The target is a bacterial HicB family antitoxin from a type II toxin-antitoxin system, or possibly one domain of it.

Target sequence: MKKVQVIIEKNDDGLWGRIPEYPSVFTYGKTMSEVESNAIIALQLYFEELPLEWNDIEIELLMDLEQFFKINDYINVTKLARRVGINTSLLRQYARGIKYPGVRQVAKIEAGLRDIGEELVKTQLLGRPVRI

Starting binder sequence: QSREYNERMEKAAKLMTAFAKAIRNGDDNAEELLEEIMEVMDGDPHKEIVEKQLQELIDKKEARRAARQ

Backbone model:
């Protein structure tokens, strides 16, 4: 299995990705899933005589915090900062690209996002309230 | 990078994605897409490498098609 990092940026029309390991390869999609699929297609096509481990390509989608909040524009930055335990003004500055977090701050934000994601995955919805 | 650079790179990414799909699907528009990619990449330090790589993919596609027929 080959792991390939794709750095994602959002523009007006969609998402595009650059691959640091193969800087001449660019990929596009309207969603992150589409970018991932198109990156795999491009890599398999451009590198047909790859080692056997390239038969199972795993894409790692990476983005800086400014791009993260541009892509996930439904996330309230201030509320996320409170949930994660990061200064709200500081996270807003990260979201605008005014300041850049260090490794420990990135890890803290990622851990908070992971916790939220695990909660969302386990959620089931009722169409109507239940009162007992 | 400037807003103009990002818009140009997004356009290149769209065209390269369309190119990869055209090659995989056997579509006949790969050379036209290559020309568009080269125009968008004018001035990019990777232009010549990308041109060579994409032309080689077209040539391989044509050779495989000829060999099977």
């Amino acid at each position: 299995m080959k792991k390939v990092q794709v750095i994602i940026e959002k523009n007006d029309d969609g998402l595009w990705g650059r691959i640091p390991e193969y800087p001449s390869v660019f990929t596009y999609g309207k969603t992150m899933s589409e970018v991932e699929s198109n990156a795999i297609i491009a890599l398999q096509l451009y590198f047909e005589e790859l080692p056997l481990e390239w038969n199972d390509i795993e894409i790692e989608l990476l983005m800086d915090l400014e791009q993260f909040f541009k892509i996930n524009d439904y996330i309230n930055v201030t509320k996320l900062a409170r949930r994660v335990g990061i200064n709200t003004s500081l996270l807003r500055q990260y979201a605008r690209g005014i300041k850049y977090p260090g490794v420990r701050q990135v890890a803290k934000i990622e851990a908070g996002l992971r916790d939220i994601g695990e909660e969302l995955v386990k959620t089931q919805l009722l169409g109507r309230p239940v009162r007992i | 990078q400037s807003r103009e650079y990002n818009e140009r790179m997004e356009k290149a990414a769209k065209l390269m994605t369309a190119f990869a799909k055209a090659i995989r699907n056997g579509d006949d528009n790969a050379e036209e897409l290559l020309e568009e990619i080269m125009e968008v990449m004018d001035g990019d330090p990777h232009k010549e490498i990308v041109e060579k790589q994409l032309q080689e993919l077209i040539d391989k596609k044509e050779a495989r098609r000829a060999a099977r027929q």

All structures and binding outcomes here are computed, and none has been measured.

## Variant 1: Position 46

His46Leu is predicted to stabilize the complex greatly. In the binder's third helix, His46 rests against target Pro23, whereas leucine meets target Phe26. A nonpolar side chain probably suits this aromatic surface better than a polar imidazole. Although binder Lys14 stops packing against target Asp13, this variant becomes the reference.

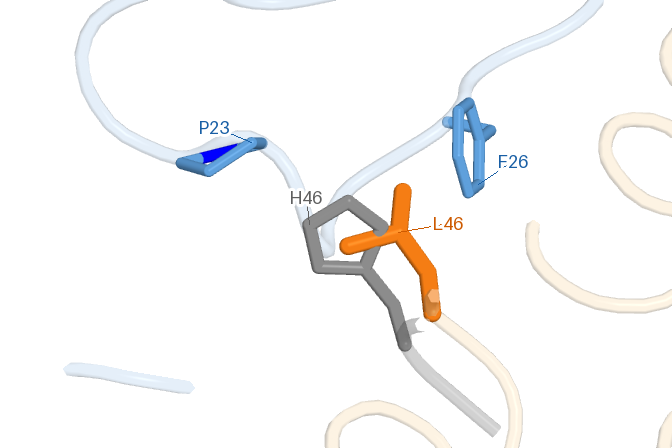
His46Leu near target Pro23 and Phe26, with the old side chain gray, the new one orange and target residues blue. The close-ups each come from a single predicted structure, whose polar contacts are dashed; a bond that most other predictions lack is treated as absent in the text.

## Variant 2: Positions 13 and 41

Ala13Leu+Met41Asp is expected to hurt badly, and no reliable binding arrangement emerges. Ala13, in the binder's first helix, sits against target Trp16, Phe26 and Thr27, while Met41 in the second helix grazes Phe26. Leucine may crowd the strands, or aspartate may bring charge into nonpolar surroundings. The pair cannot separate these explanations.

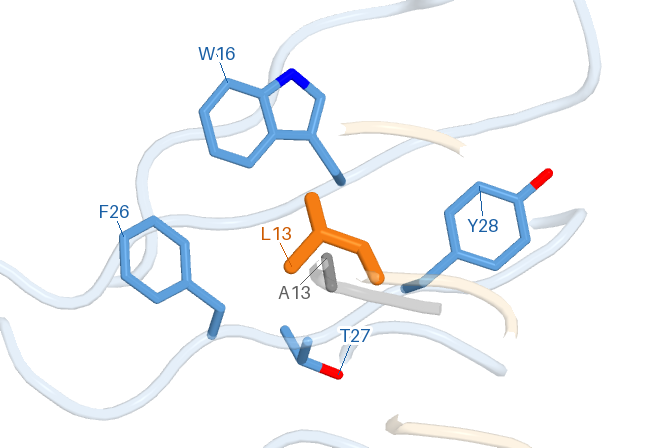
Ala13Leu beside target Trp16, Phe26, Thr27 and Tyr28.

## Variant 3: Position 14

Lys14Trp is predicted to destabilize the complex severely. The first-helix lysine forms a salt bridge with target Asp13 and lies against target Tyr28. Tryptophan gives up the charge and adds a rigid ring that may not fit, but its placement is too uncertain to tell.

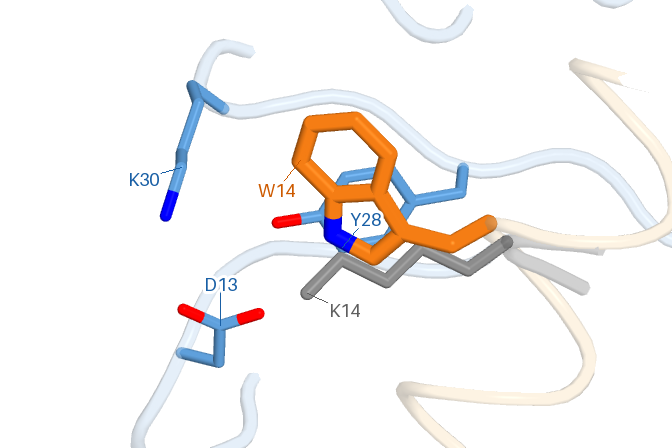
Lys14Trp overlaid on the reference pose, near target Asp13, Tyr28 and Lys30.

## Variant 4: Positions 13 and 53

With Ala13Phe+Gln53Asp, a large destabilization is predicted, and the binder finds no dependable position. Phenylalanine needs far more room against the target's strands than alanine. In the third helix, Gln53 hydrogen-bonds to target Ser24 and contacts Tyr46, which a shorter aspartate might not reach. Either substitution could be responsible.

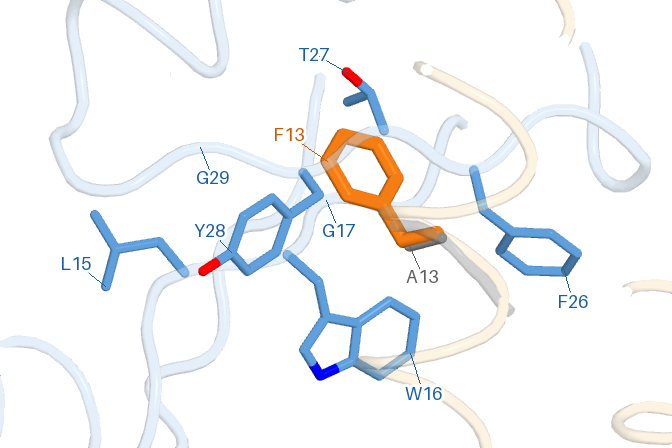
Ala13Phe overlaid on the reference pose, among target residues including Trp16, Phe26 and Tyr28.

## Variant 5: Position 13

Ala13Arg is expected to hurt greatly, again leaving the binding geometry unresolved. This time the position is tested alone. The space that alanine's methyl group occupies beside target Trp16, Phe26 and Thr27 seems unable to accept a long, charged side chain.

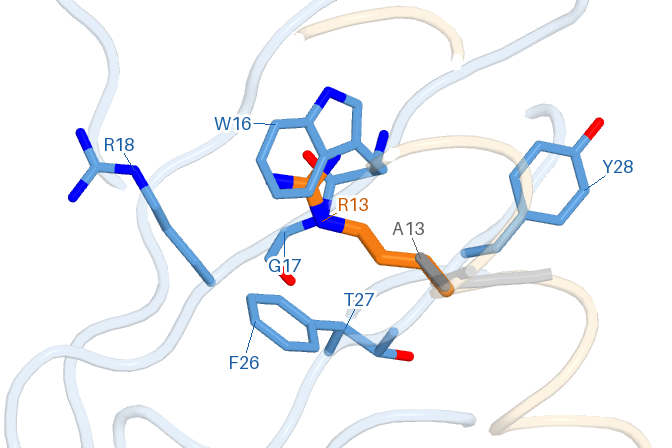
Ala13Arg overlaid on the reference pose, near target Trp16, Arg18, Phe26 and Tyr28.

## Variant 6: Position 10

Glu10Lys is predicted to destabilize the complex markedly. In the first helix, Glu10 lies near the like-charged target Asp13, but it hydrogen-bonds to target Asn11 and the Gly14 backbone and packs against Asn11, Trp16 and Tyr28.

Lysine gains a salt bridge to target Asp12 while losing those hydrogen bonds and the Tyr28 contact. Binder Asn6 also loses its backbone hydrogen bond to Asn11, and Ala13 leaves Thr27. Local fit apparently outweighs complementary charge here.

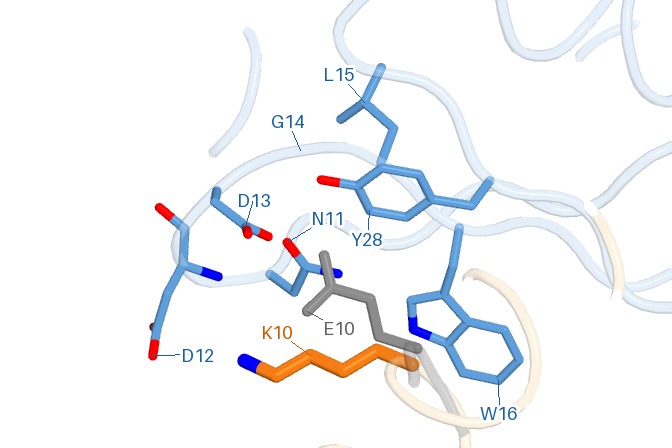
Glu10Lys beside target Asn11, Asp12, Asp13, Gly14, Trp16 and Tyr28.

## Variant 7: Position 57

Leu57Ile is predicted to leave stability about the same. This third-helix leucine touches target Leu45, and isoleucine touches Tyr46 as well. The side chains match in size and are similarly nonpolar, which may explain why the extra contact counts for little. The reference stays.

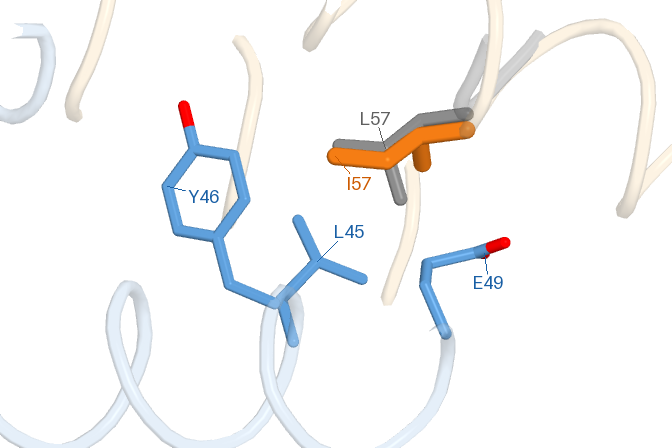
Leu57Ile near target Leu45, Tyr46 and Glu49.

## Variant 8: Position 41

Met41Phe is expected neither to help nor to hurt. Phenylalanine turns a glancing contact with target Phe26 into real packing. Binder Lys14 regains its packing on target Asp13, and binder Lys60 pairs with target Glu48, but Ala13 loses touch with Trp16. These shifts may offset one another, and methionine is kept.

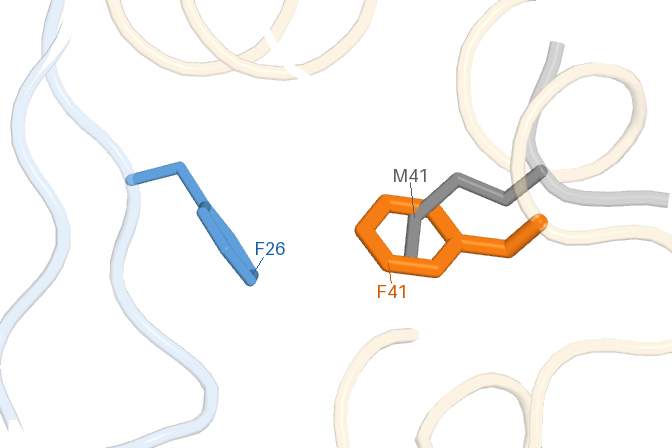
Met41Phe next to target Phe26.

## Variant 9: Positions 6 and 46

Asn6Ser+Leu46Lys is predicted to destabilize the complex heavily, with no trustworthy docked structure. Early in the first helix, Asn6 hydrogen-bonds to target Lys10, Asn11 and Trp16, and serine may be too short to preserve that network. Lysine, meanwhile, puts a charge where leucine covers target Phe26. Both are plausible causes.

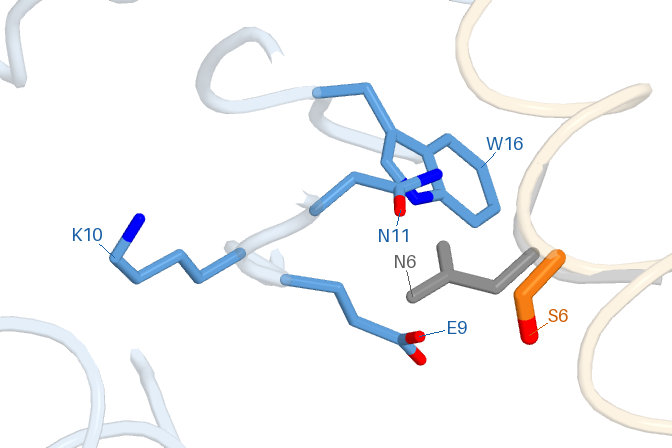
Asn6Ser overlaid on the reference pose, near target Glu9, Lys10, Asn11 and Trp16.

## Variant 10: Position 23

For Ile23Ser, little change in stability is predicted. Late in the first helix, Ile23 leans on target Leu45, while serine makes no lasting contact. Binder Lys60 gains a salt bridge to target Glu48. Either that compensates or the isoleucine contributes little, and the reference is unchanged.

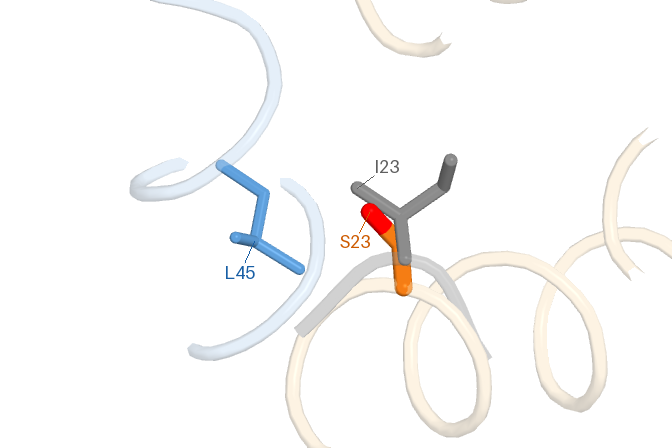
Ile23Ser near target Leu45.

## Variant 11: Position 60

Lys60Arg is expected to make no real difference. The third-helix lysine only brushes target Glu48 and Glu49. Arginine packs against Glu48 and forms a salt bridge with it, and binder Arg24 reaches target Leu45. Salt bridges near water often add little, which may apply here. Lysine remains.

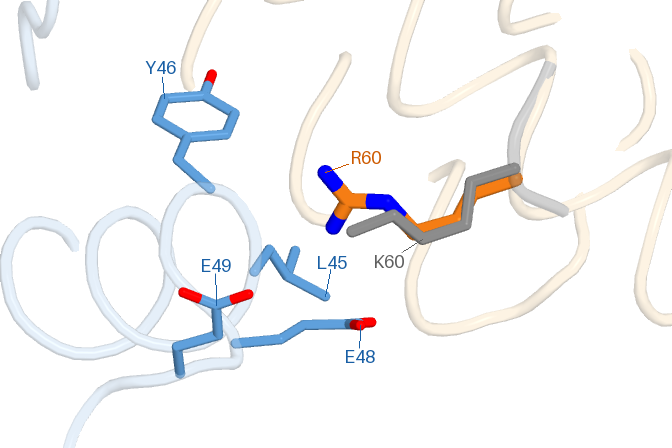
Lys60Arg near target Leu45, Tyr46, Glu48 and Glu49.

## Variant 12: Position 13

A large destabilization is predicted for Ala13Val, and the binder's placement becomes uncertain. Valine is uncharged and only modestly larger than alanine. Together with the leucine, phenylalanine and arginine variants, this suggests that the helix lies too close to target Trp16, Phe26 and Thr27 to admit extra bulk.

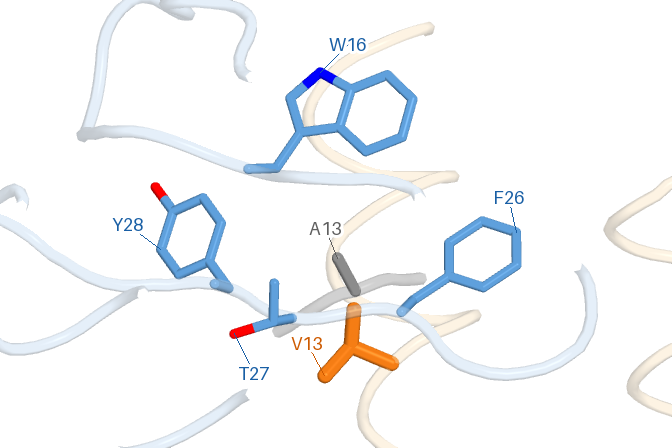
Ala13Val beside target Trp16, Phe26, Thr27 and Tyr28.

## Variant 13: Positions 10 and 20

Glu10Asn+Ala20Val is predicted to stabilize the complex. Asparagine keeps the packing on target Asn11, Trp16 and Tyr28, the last of which lysine lost, and removes the negative charge near target Asp13. Glutamate's hydrogen bonds disappear, as does the backbone bond between binder Asn6 and Asn11.

Further along the first helix, Ala20 touches only target Ala42, whereas valine also reaches Ile41, Leu45 and Tyr46. Reduced repulsion, fuller nonpolar packing or both could explain the gain. The pair is carried into the new reference.

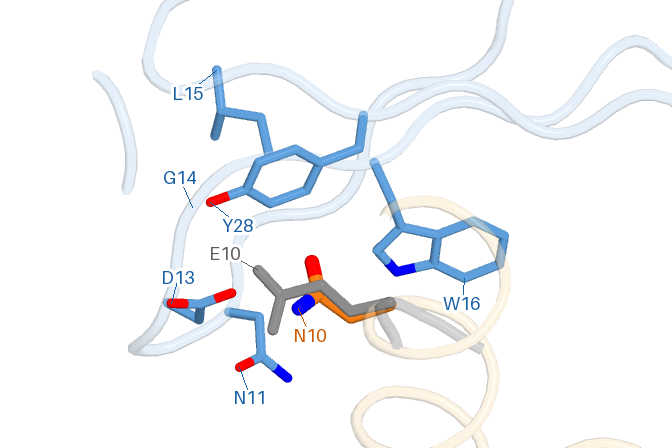
Glu10Asn among target Asn11, Asp13, Gly14, Trp16 and Tyr28.

## Variant 14: Position 9

Met9Ile is expected to hurt considerably. Both side chains contact target Trp16 and Phe26 from the first helix, but their neighbors suffer. Binder Asn6 loses its hydrogen bonds to Trp16 and the target Lys10 backbone, and Asn10 leaves Tyr28. Isoleucine branches close to the backbone and may shift the helix where flexible methionine can adapt.

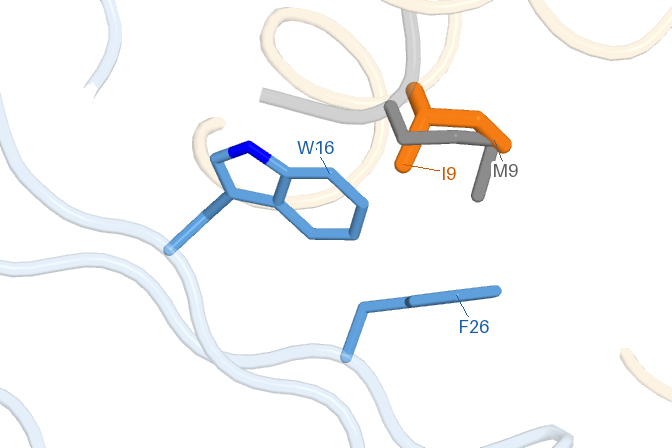
Met9Ile against target Trp16 and Phe26.

## Variant 15: Position 57

Leu57Val is expected to help. Valine keeps the contacts with target Leu45 and Tyr46 that leucine makes in the current reference. Binder Ile49 and Gln53 now pack against target Ser24, although Ala13 loses Trp16. The smaller side chain may let the third helix settle closer, which the leucine-sized isoleucine would not. This variant becomes the reference.

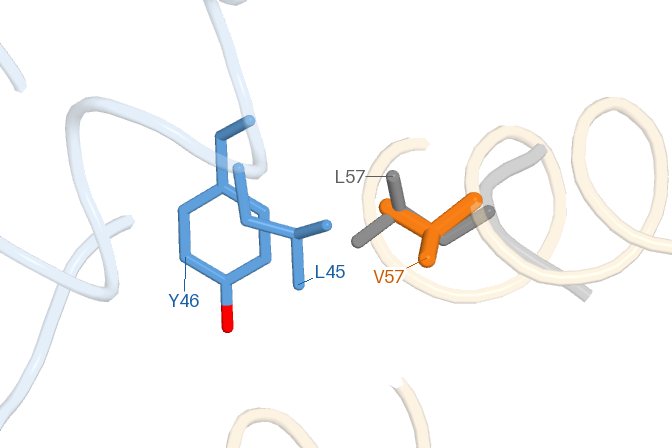
Leu57Val against target Leu45 and Tyr46.

## Variant 16: Position 7

Glu7Met is predicted to have essentially no effect on stability. Both side chains merely skim target Asn11 from the first helix. The position seems too peripheral for its charge to matter, and glutamate stays.

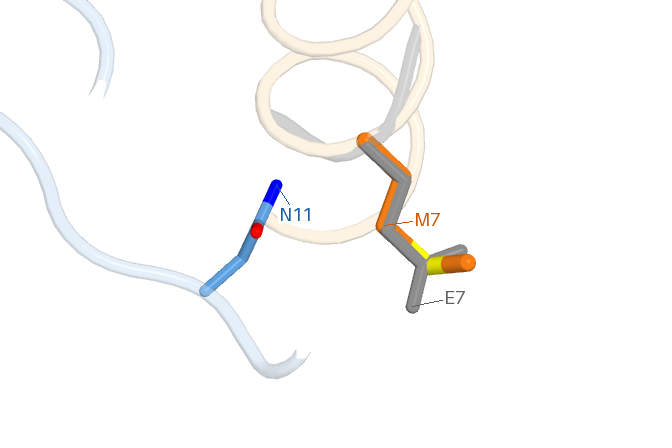
Glu7Met near target Asn11.

## Variant 17: Positions 7 and 19

Glu7Asp+Phe19Trp is expected to leave binding much as it was. Aspartate hydrogen-bonds to target Asn11, and tryptophan, also in the first helix, packs against target Tyr46, which phenylalanine hardly reaches. Binder Asn10 trades a hydrogen bond to target Asp13 for one to the Gly14 backbone, and Ala13 regains Trp16. The contacts do not explain the lack of gain, and neither substitution is kept.

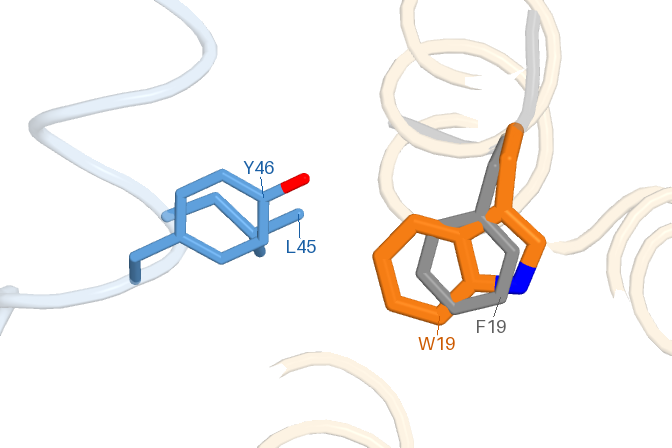
Phe19Trp near target Leu45 and Tyr46.

## The final design and the target's preferences

The best design is variant 15, which carries Glu10Asn+Ala20Val+His46Leu+Leu57Val. It is predicted to form a far more stable complex than the starting binder, with a confidently modelled interface.

Final binder sequence: QSREYNERMNKAAKLMTAFVKAIRNGDDNAEELLEEIMEVMDGDPLKEIVEKQLQEVIDKKEARRAARQ

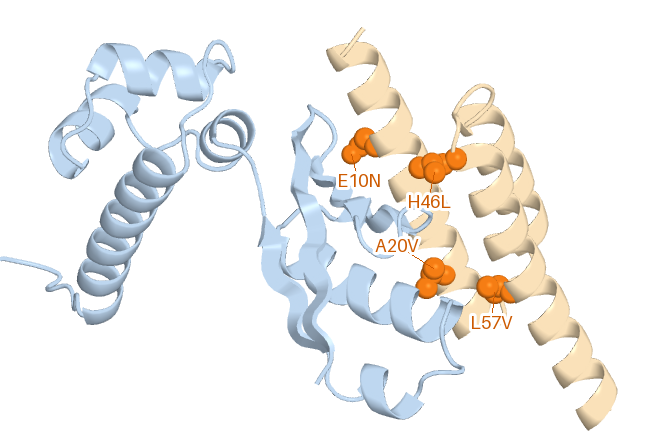
The final complex, with the target pale blue, the binder pale orange and the substituted side chains as orange spheres.

The predictions favor a close, nonpolar fit over the target's strands around Trp16 and Phe26. On the binder, that means flexible methionine at position 9, small alanine at 13 and leucine at 46. Against the target helix bearing Leu45 and Tyr46, they favor compact valine at binder position 57 and probably at 20, although the latter was tested only alongside Asn10.

Polar contacts surround this packing. In the final model, binder Asn6 hydrogen-bonds to target Lys10 and Trp16, neutral Asn10 and positive Lys14 engage target Asp13, and Gln53 bonds to target Ser24. Binder Thr17 and Arg64, neither of them varied, hold the target's Tyr28 backbone and Glu48, respectively.

The predictions disfavor added bulk at binder position 13, isoleucine at 9, lysine at 10 and tryptophan at 14. Extra contacts from positions 7, 19, 41 and 60 bring no clear computed benefit, so a substitution is best judged by how well the whole interface fits afterward.